The target is a DUF3788 family protein from an unclassified Bacteroides, possibly a single domain of it.

Target sequence: MSENVFLSKDVNPTEELIKANLADNYAQLEEIRKFIDDTFGETLEEWKNYGEKIGWLLKKLYKKRNLFFITVCDGYFNVTFVFGDKAVDSIVDSEISPSLKTALMEARKYAEGRGLSIKVEDDIYLPDIKKLLQIKVNN

Starting nanobody, numbered sequentially rather than by an antibody scheme: EVKLVESGGGLVQPGGSLRLSCAASGSISSFQYIGWYRQTPGKQRDLVADIDPSGGTTYGDSVKGRFTISRDNTKNTVYLQMNSLKPEDTAVYYCYGDLSFFERYWGQGTQVTVSS

Predicted structure:
């Protein structure tokens, strides 16, 4: 069950609130941010509220492309990618965890692509997220 | 803001038929997927059927061959024809529509009860 802690459009997310809600897993978010900075350079973060049921999502932008969305939850976060067909093909051929490949292949196709949401409650999926970021940028 | 309003639910005997309607406040051709989910108490909502702008349909395995989804773009309405109803089809049926990956709308639900 995904439960965004930032639902109200009247309360803007702050870094202090992110750290408080993620607790030990704030380190995982910081590792992802560092990887992006080290690998891709100039990127932007932008909060956007997608309505009362979805709430605030953190968008990570590279050269005006949305790399992924982050949903901050109580004690964990979700990283959501949206992949076009070329990226999906690359992921299927890659060494990404089989469970993530299965989730992606079962995902419904939208005009903007297929969604893949990864729950980050420890460091198990960090290597996959780093590989997915590289695939996203290259496709 | 898009609103979806269901109608046509009710009580029916096993083997019977019902037709559900879902009227949208905006153009249904704007939805990438529009259709129906159902929910029994204590369970998550399951896809029943939906239809895309090109007329492509998807059906849940348990209803395939018995249910038919259709749409009328001029009335902004989606229909679910449910034939050969079984007690296991008893649920609240929700109309839904996806404008995009992140933008889904739900109706209030209509009860369908299949009981002898």
């Amino acid at each position: 069950m995904s439960e965004n802690v930032f639902l109200s459009k009247d309360v803007n997310p702050t870094e202090e609130l992110i750290k408080a809600n993620l607790a030990d897993n704030y380190a995982q978010l910081e590792e992802i941010r560092k990887f992006i900075d080290d690998t891709f350079g100039e990127t932007l973060e932008e909060w956007k509220n997608y309505g009362e049921k979805i709430g605030w999502l953190l968008k990570k932008l590279y050269k005006k492309r949305n790399l992924f969305f982050i949903t901050v939850c109580d004690g964990y976060f979700n990283v959501t990618f949206v992949f076009g067909d070329k990226a999906v093909d690359s992921i299927v051929d890659s060494e990404i965890s089989p469970s993530l490949k299965t989730a992606l292949m079962e995902a419904r196709k939208y005009a903007e692509g297929r969604g893949l949401s990864i729950k980050v409650e420890d460091d198990i999926y960090l290597p996959d997220i780093k590989k997915l970021l590289q695939i996203k940028v290259n496709n | 803001e898009v609103k979806l309003v269901e109608s046509g639910g009710g009580l029916v005997q096993p083997g019977g038929s019902l037709r559900l309607s879902c009227a949208a406040s905006g153009s249904i051709s704007s939805f990438q997927y529009i259709g129906w989910y159902r929910q029994t108490p204590g369970k998550q909502r399951d896809l029943v059927a939906d239809i895309d702008p090109s007329g492509g349909t998807t059906y849940g395995d348990s209803v395939k061959g018995r249910f038919t989804i259709s749409r009328d773009n001029t009335k902004n309405t989606v229909y679910l024809q449910m034939n050969s109803l079984k007690p296991e089809d008893t649920a609240v049926y929700y109309c839904y529509g996806d404008l995009s990956f992140f933008e889904r709308y739900w109706g209030q639900g209509t009860q369908v009860t299949v009981s002898s």

All structures and binding effects described here are computed, not measured.

## Variant 1: S100H/F101N

In the binder's CDR3, S100 grazes target Y110 and E112. F101 rests against target T80, V82, Y110, E112 and G115, and its backbone hydrogen-bonds to E112.

The S100H/F101N form is predicted to grip the target far less tightly than the starting design, our reference. No reliable pose emerges. Polar asparagine probably suits this partly hydrophobic site poorly, though histidine may share the blame.

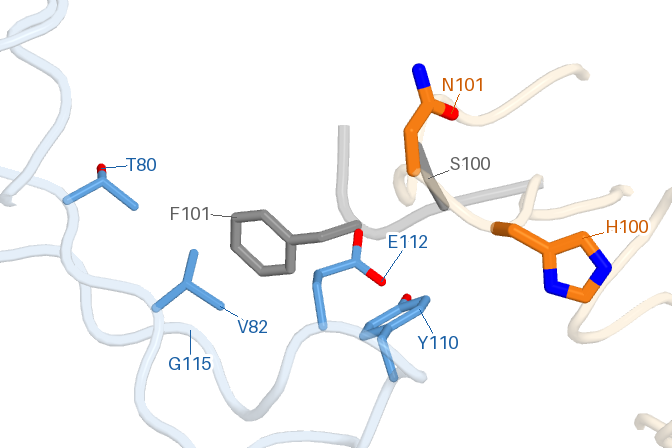
S100H/F101N laid onto the earlier pose, with old side chains gray, new ones orange and target T80, V82, Y110, E112 and G115 blue. In every panel, a dashed line is a polar contact in that particular model; the text follows the consensus of the predictions, so the two can differ.

## Variant 2: Y33V/F101L

Y33, in CDR1, lies along target R108, K109 and Y110 and hydrogen-bonds to the K109 backbone. It changes together with F101, the ring beside target V82.

Swap in Y33V/F101L and the predicted binding is much weaker. The complex is too uncertain to read. Valine may be too short to cover the target loop, but its effect cannot be separated from leucine's.

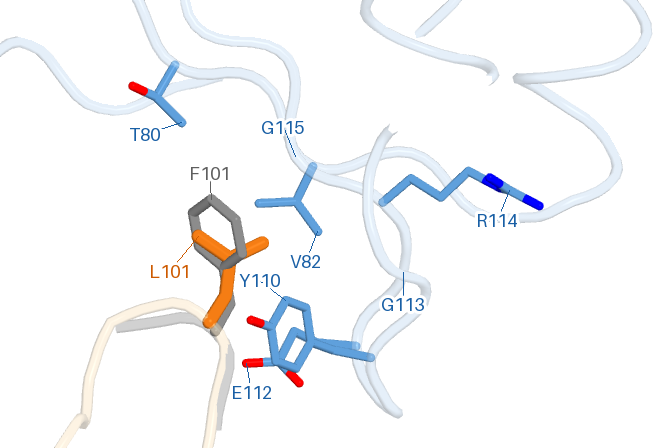
F101L near target T80, V82, Y110 and E112 to G115.

## Variant 3: D50Y

The binder's D50, in CDR2, forms a salt bridge with target R108.

Carrying D50Y, the binder is expected to bind far worse than the reference. It finds no dependable pose. In this sequence context, R108 may be left without an adequate partner.

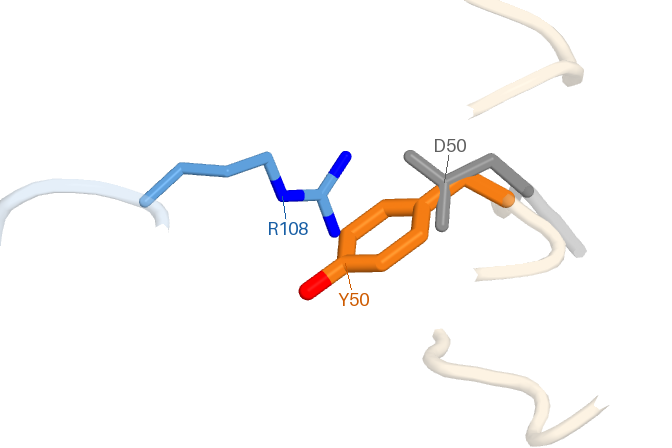
D50Y laid onto the earlier pose beside target R108.

## Variant 4: Y33F/F102I

Y33F removes the hydroxyl from the ring beside target R108 to Y110. F102I replaces a CDR3 ring that contacts target Y50, L57, F69 and T80.

The predicted consequence is strengthened binding, and this becomes the reference. F33 stays against R108 and Y110 without the K109 hydrogen bond, while I102 touches target Y50 and F69. Both positions remain hydrophobic, but the reduced contacts do not explain the gain, and neither substitution can claim it alone.

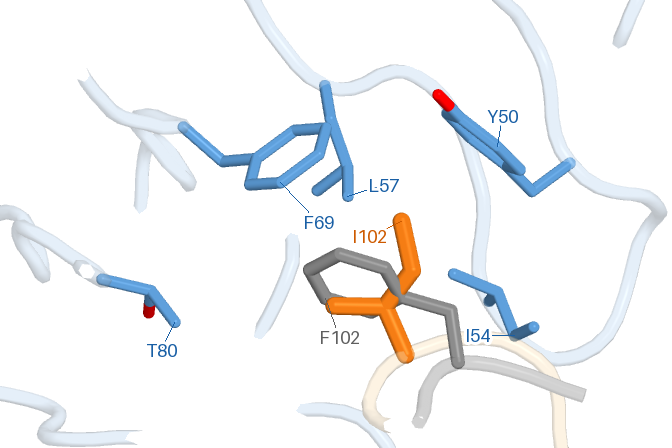
F102I among target Y50, I54, L57, F69 and T80.

## Variant 5: D50N

D50N turns the binder's acidic partner for target R108 into a similarly sized amide.

The D50N form has a far weaker predicted grip. Its placement is unresolved. Since the shape hardly changes, charge probably matters here in this background.

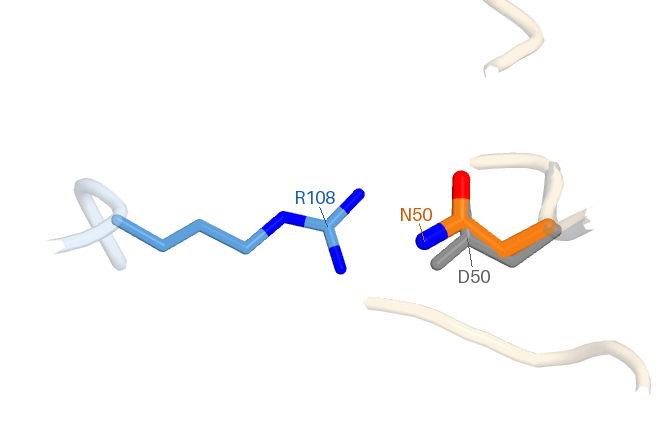
D50N laid onto the earlier pose next to target R108.

## Variant 6: D50K/S100A

D50K reverses the charge facing target R108. S100A trims a serine that only brushes target Y110 and E112.

Swap in this pair and the modelled binder ends up much weaker, with no trustworthy pose. Repulsion between lysine and R108 is plausible, although S100A is not tested separately.

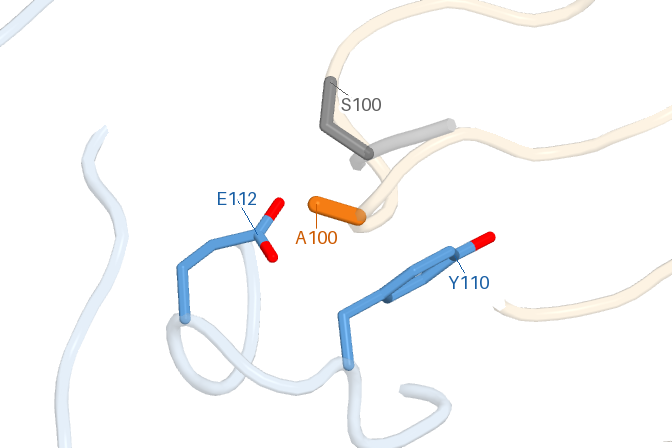
S100A laid onto the earlier pose near target Y110 and E112.

## Variant 7: F101I

In the current reference, F101 contacts target T80, Y110 and G115, with a backbone hydrogen bond to E112.

Carrying F101I, the binder is predicted to bind better and becomes the reference. I101 keeps that hydrogen bond and nestles against V82, Y110, E112, R114 and G115, leaving T80. A compact, branched side chain apparently fits between the target's strands and loop better than a flat ring.

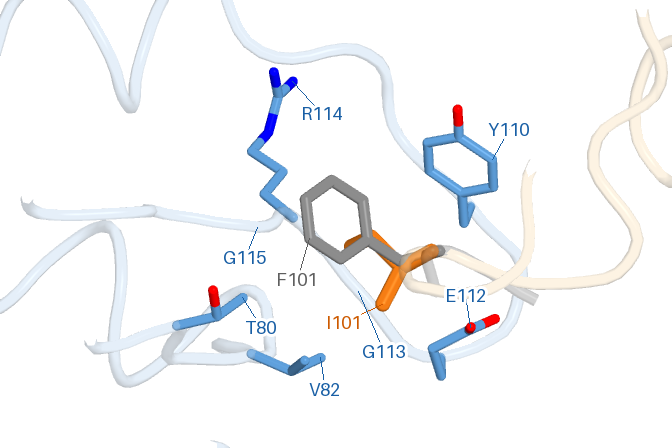
F101I among target T80, V82, Y110 and E112 to G115.

## Variant 8: E103V

E103, in CDR3, leans against target Y50 and I54.

The computed consequence of E103V is roughly preserved binding, and the reference stays. Valine touches the same residues, suggesting that the charge is dispensable. Elsewhere, binder E1, I101 and Y105 lose contact with target G51, G115 and I54, respectively.

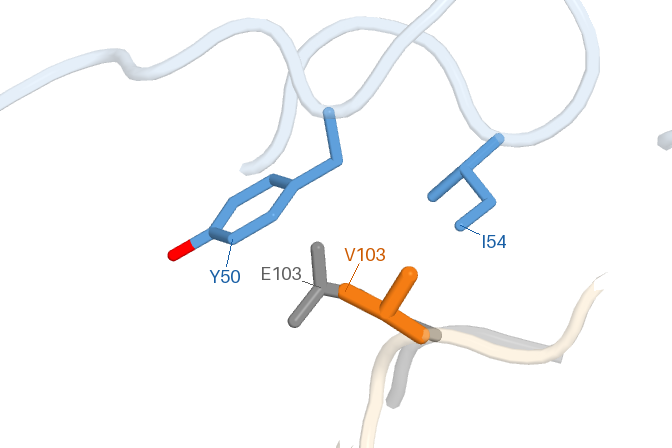
E103V beside target Y50 and I54.

## Variant 9: Q32W/D98I

Q32, in CDR1, touches target Y110 and hydrogen-bonds to E112 and the A111 backbone. D98, in CDR3, lies against Y110 and hydrogen-bonds to it.

The Q32W/D98I form is predicted to hold the target far less tightly. No convincing complex forms in the model. Hydrophobic replacements probably disrupt the hydrogen bonding along this loop, though either could be responsible.

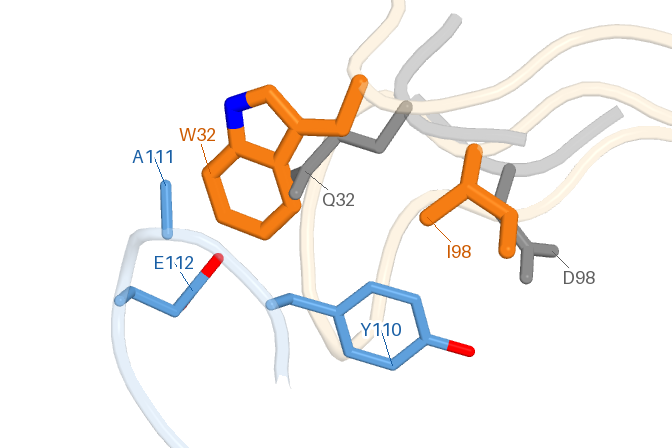
Q32W/D98I near target Y110, A111 and E112.

## Variant 10: F33L/D50N

The binder's F33 covers target R108 and Y110, while D50 pairs with R108.

Swap in F33L/D50N and predicted binding weakens. L33 reaches only R108, N50 makes no lasting contact, and binder Y96 loses its hydrogen bond to R108, although Q32 gains contact with target A111. Losing both the ring and the charge likely loosens the hold on this loop.

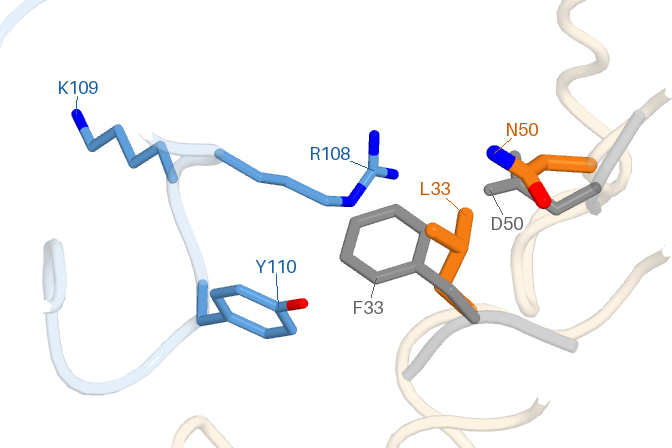
F33L/D50N beside target R108, K109 and Y110.

## Variant 11: D50Y

D50Y again removes the salt bridge to target R108, now in a binder containing F33, I101 and I102.

Carrying D50Y, the binder is expected to bind about like the reference, which is retained. The tyrosine only skims R108, but binder D98 takes over the salt bridge. That probably compensates, and the contrast with variant 3 shows how much a substitution depends on its background.

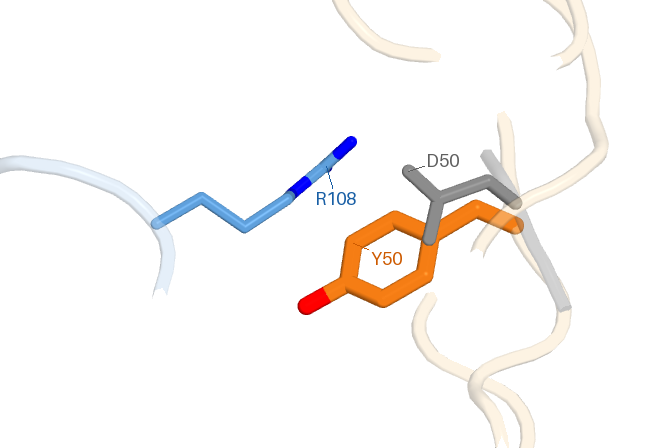
D50Y next to target R108.

## Variant 12: D50G/S100R

D50G deletes the side chain paired with target R108. S100R lengthens a residue that marginally contacts target Y110 and E112.

The predicted consequence is greatly weakened binding. R100 lies against E112, binder Q32 reaches target A111, and binder R104 hydrogen-bonds to Y110. However, G50 has no persistent contact, F33 leaves Y110, and Y96 loses its hydrogen bond to R108. With no replacement salt bridge, an unpartnered R108 may outweigh the gains, though S100R could also hurt.

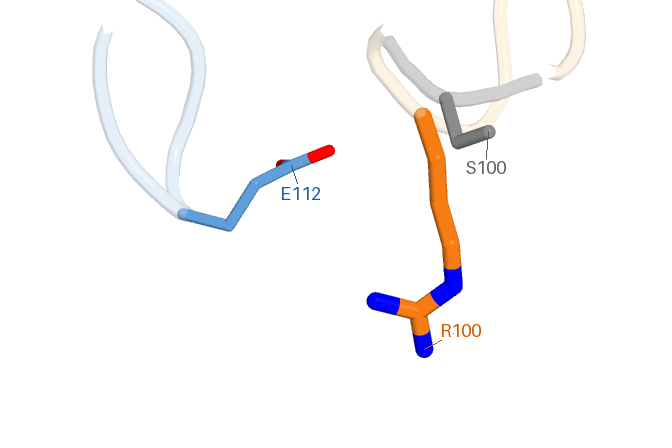
S100R beside target E112.

## Variant 13: Y105N

Y105, at the end of CDR3, rests on target I54.

The Y105N form grips about as tightly in the prediction, leaving the reference unchanged. Asparagine makes no consistent contact, and binder E1 and I102 lose touch with target G51 and L57, respectively. These contacts seem to contribute little.

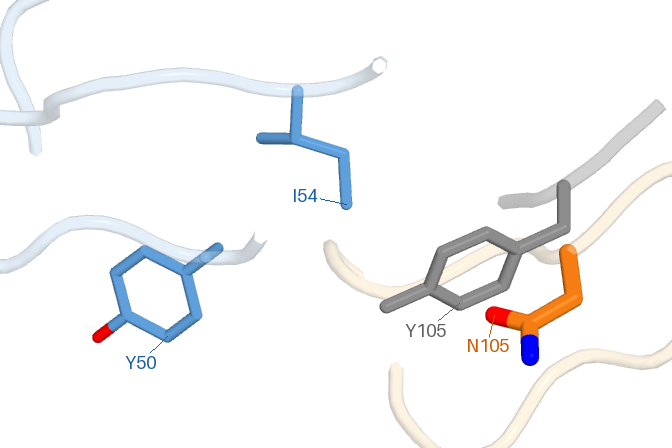
Y105N near target Y50 and I54.

## Variant 14: D50Y/Y96Q

Both binder residues engage target R108, D50 through its salt bridge and Y96, at the base of CDR3, through a hydrogen bond.

Swap in D50Y/Y96Q and the binder ends up stronger in the prediction, becoming the reference. Both new side chains only graze R108, which pairs with binder D98. Because D50Y alone was about neutral, Y96Q appears to supply the gain, at least alongside it. Glutamine may leave R108 more room, but the contacts do not establish this.

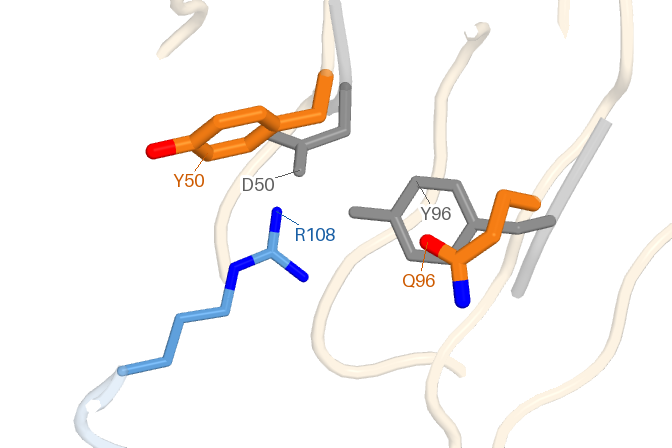
D50Y/Y96Q around target R108.

## Variant 15: I101N/I102R

I101 sits against target V82, Y110, E112, R114 and G115. I102 meets target Y50, L57 and F69.

Carrying I101N/I102R, the binder is predicted to bind far worse. Its pose cannot be assigned reliably. Burying an amide and a charge against these largely nonpolar surfaces is probably costly, consistent with variant 1.

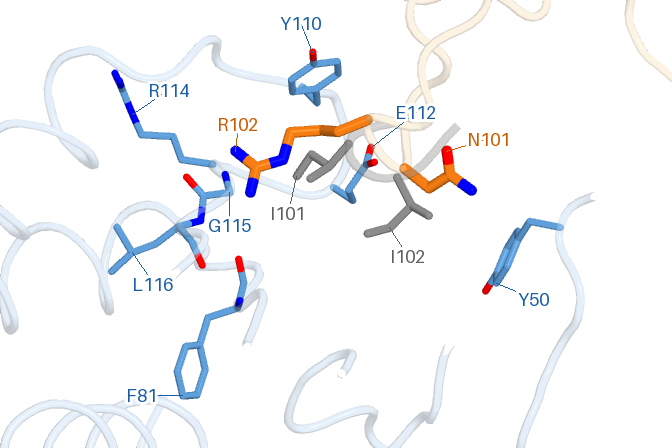
I101N/I102R laid onto the earlier pose among target Y50, F81, Y110, E112, R114, G115 and L116.

## Variant 16: I101V/R104P

I101V shortens the branched side chain beside target V82. R104P replaces a CDR3 arginine that lightly touches target I54 and Y110.

The computed consequence is essentially preserved binding, so the reference stands. V101 keeps V82, Y110, E112 and the backbone hydrogen bond but loses R114 and G115. P104 grazes I54, and binder F33 gains target K109. Valine probably preserves the central fit, while position 104 appears peripheral.

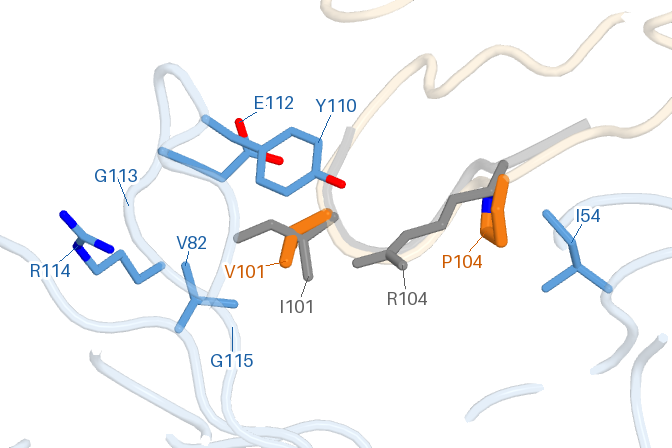
I101V/R104P near target I54, V82, Y110 and E112 to G115.

## What the target wants

The best design is variant 14, which carries Y33F/D50Y/Y96Q/F101I/F102I and is predicted to bind far better than the start.

Final sequence: EVKLVESGGGLVQPGGSLRLSCAASGSISSFQFIGWYRQTPGKQRDLVAYIDPSGGTTYGDSVKGRFTISRDNTKNTVYLQMNSLKPEDTAVYYCQGDLSIIERYWGQGTQVTVSS

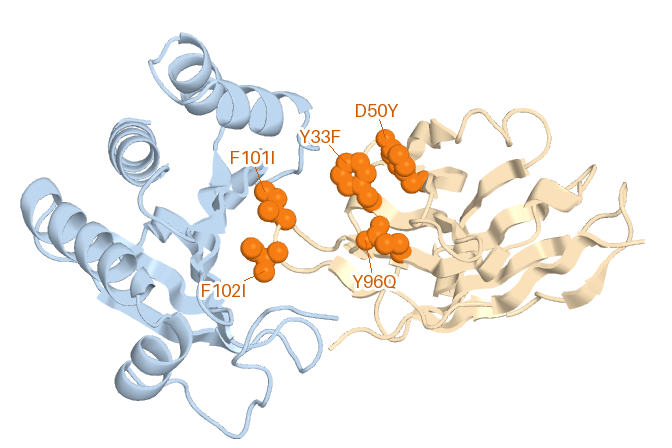
The final complex, with the target pale blue, the binder pale orange and side chains that differ from the start as orange spheres.

The predictions favor compact hydrophobic residues in CDR3. Binder position 101 suits isoleucine, or perhaps valine, against target V82 and Y110, with its backbone hydrogen-bonded to E112. Binder I102 covers target Y50, L57 and F69.

Along the target loop from R108 to E112, they favor an aromatic ring at binder position 33 and hydrogen-bonding side chains at 32 and 98. Target R108 appears to need an acidic partner, either binder D50 or, with tyrosine at 50 and glutamine at 96, D98. Binder positions 103 to 105 seem more tolerant.

The predictions argue against leaving R108 unpaired, putting polar residues at 101 and 102, or making 32 and 98 both hydrophobic. Several of these cautions rest on paired substitutions, so individual blame remains uncertain.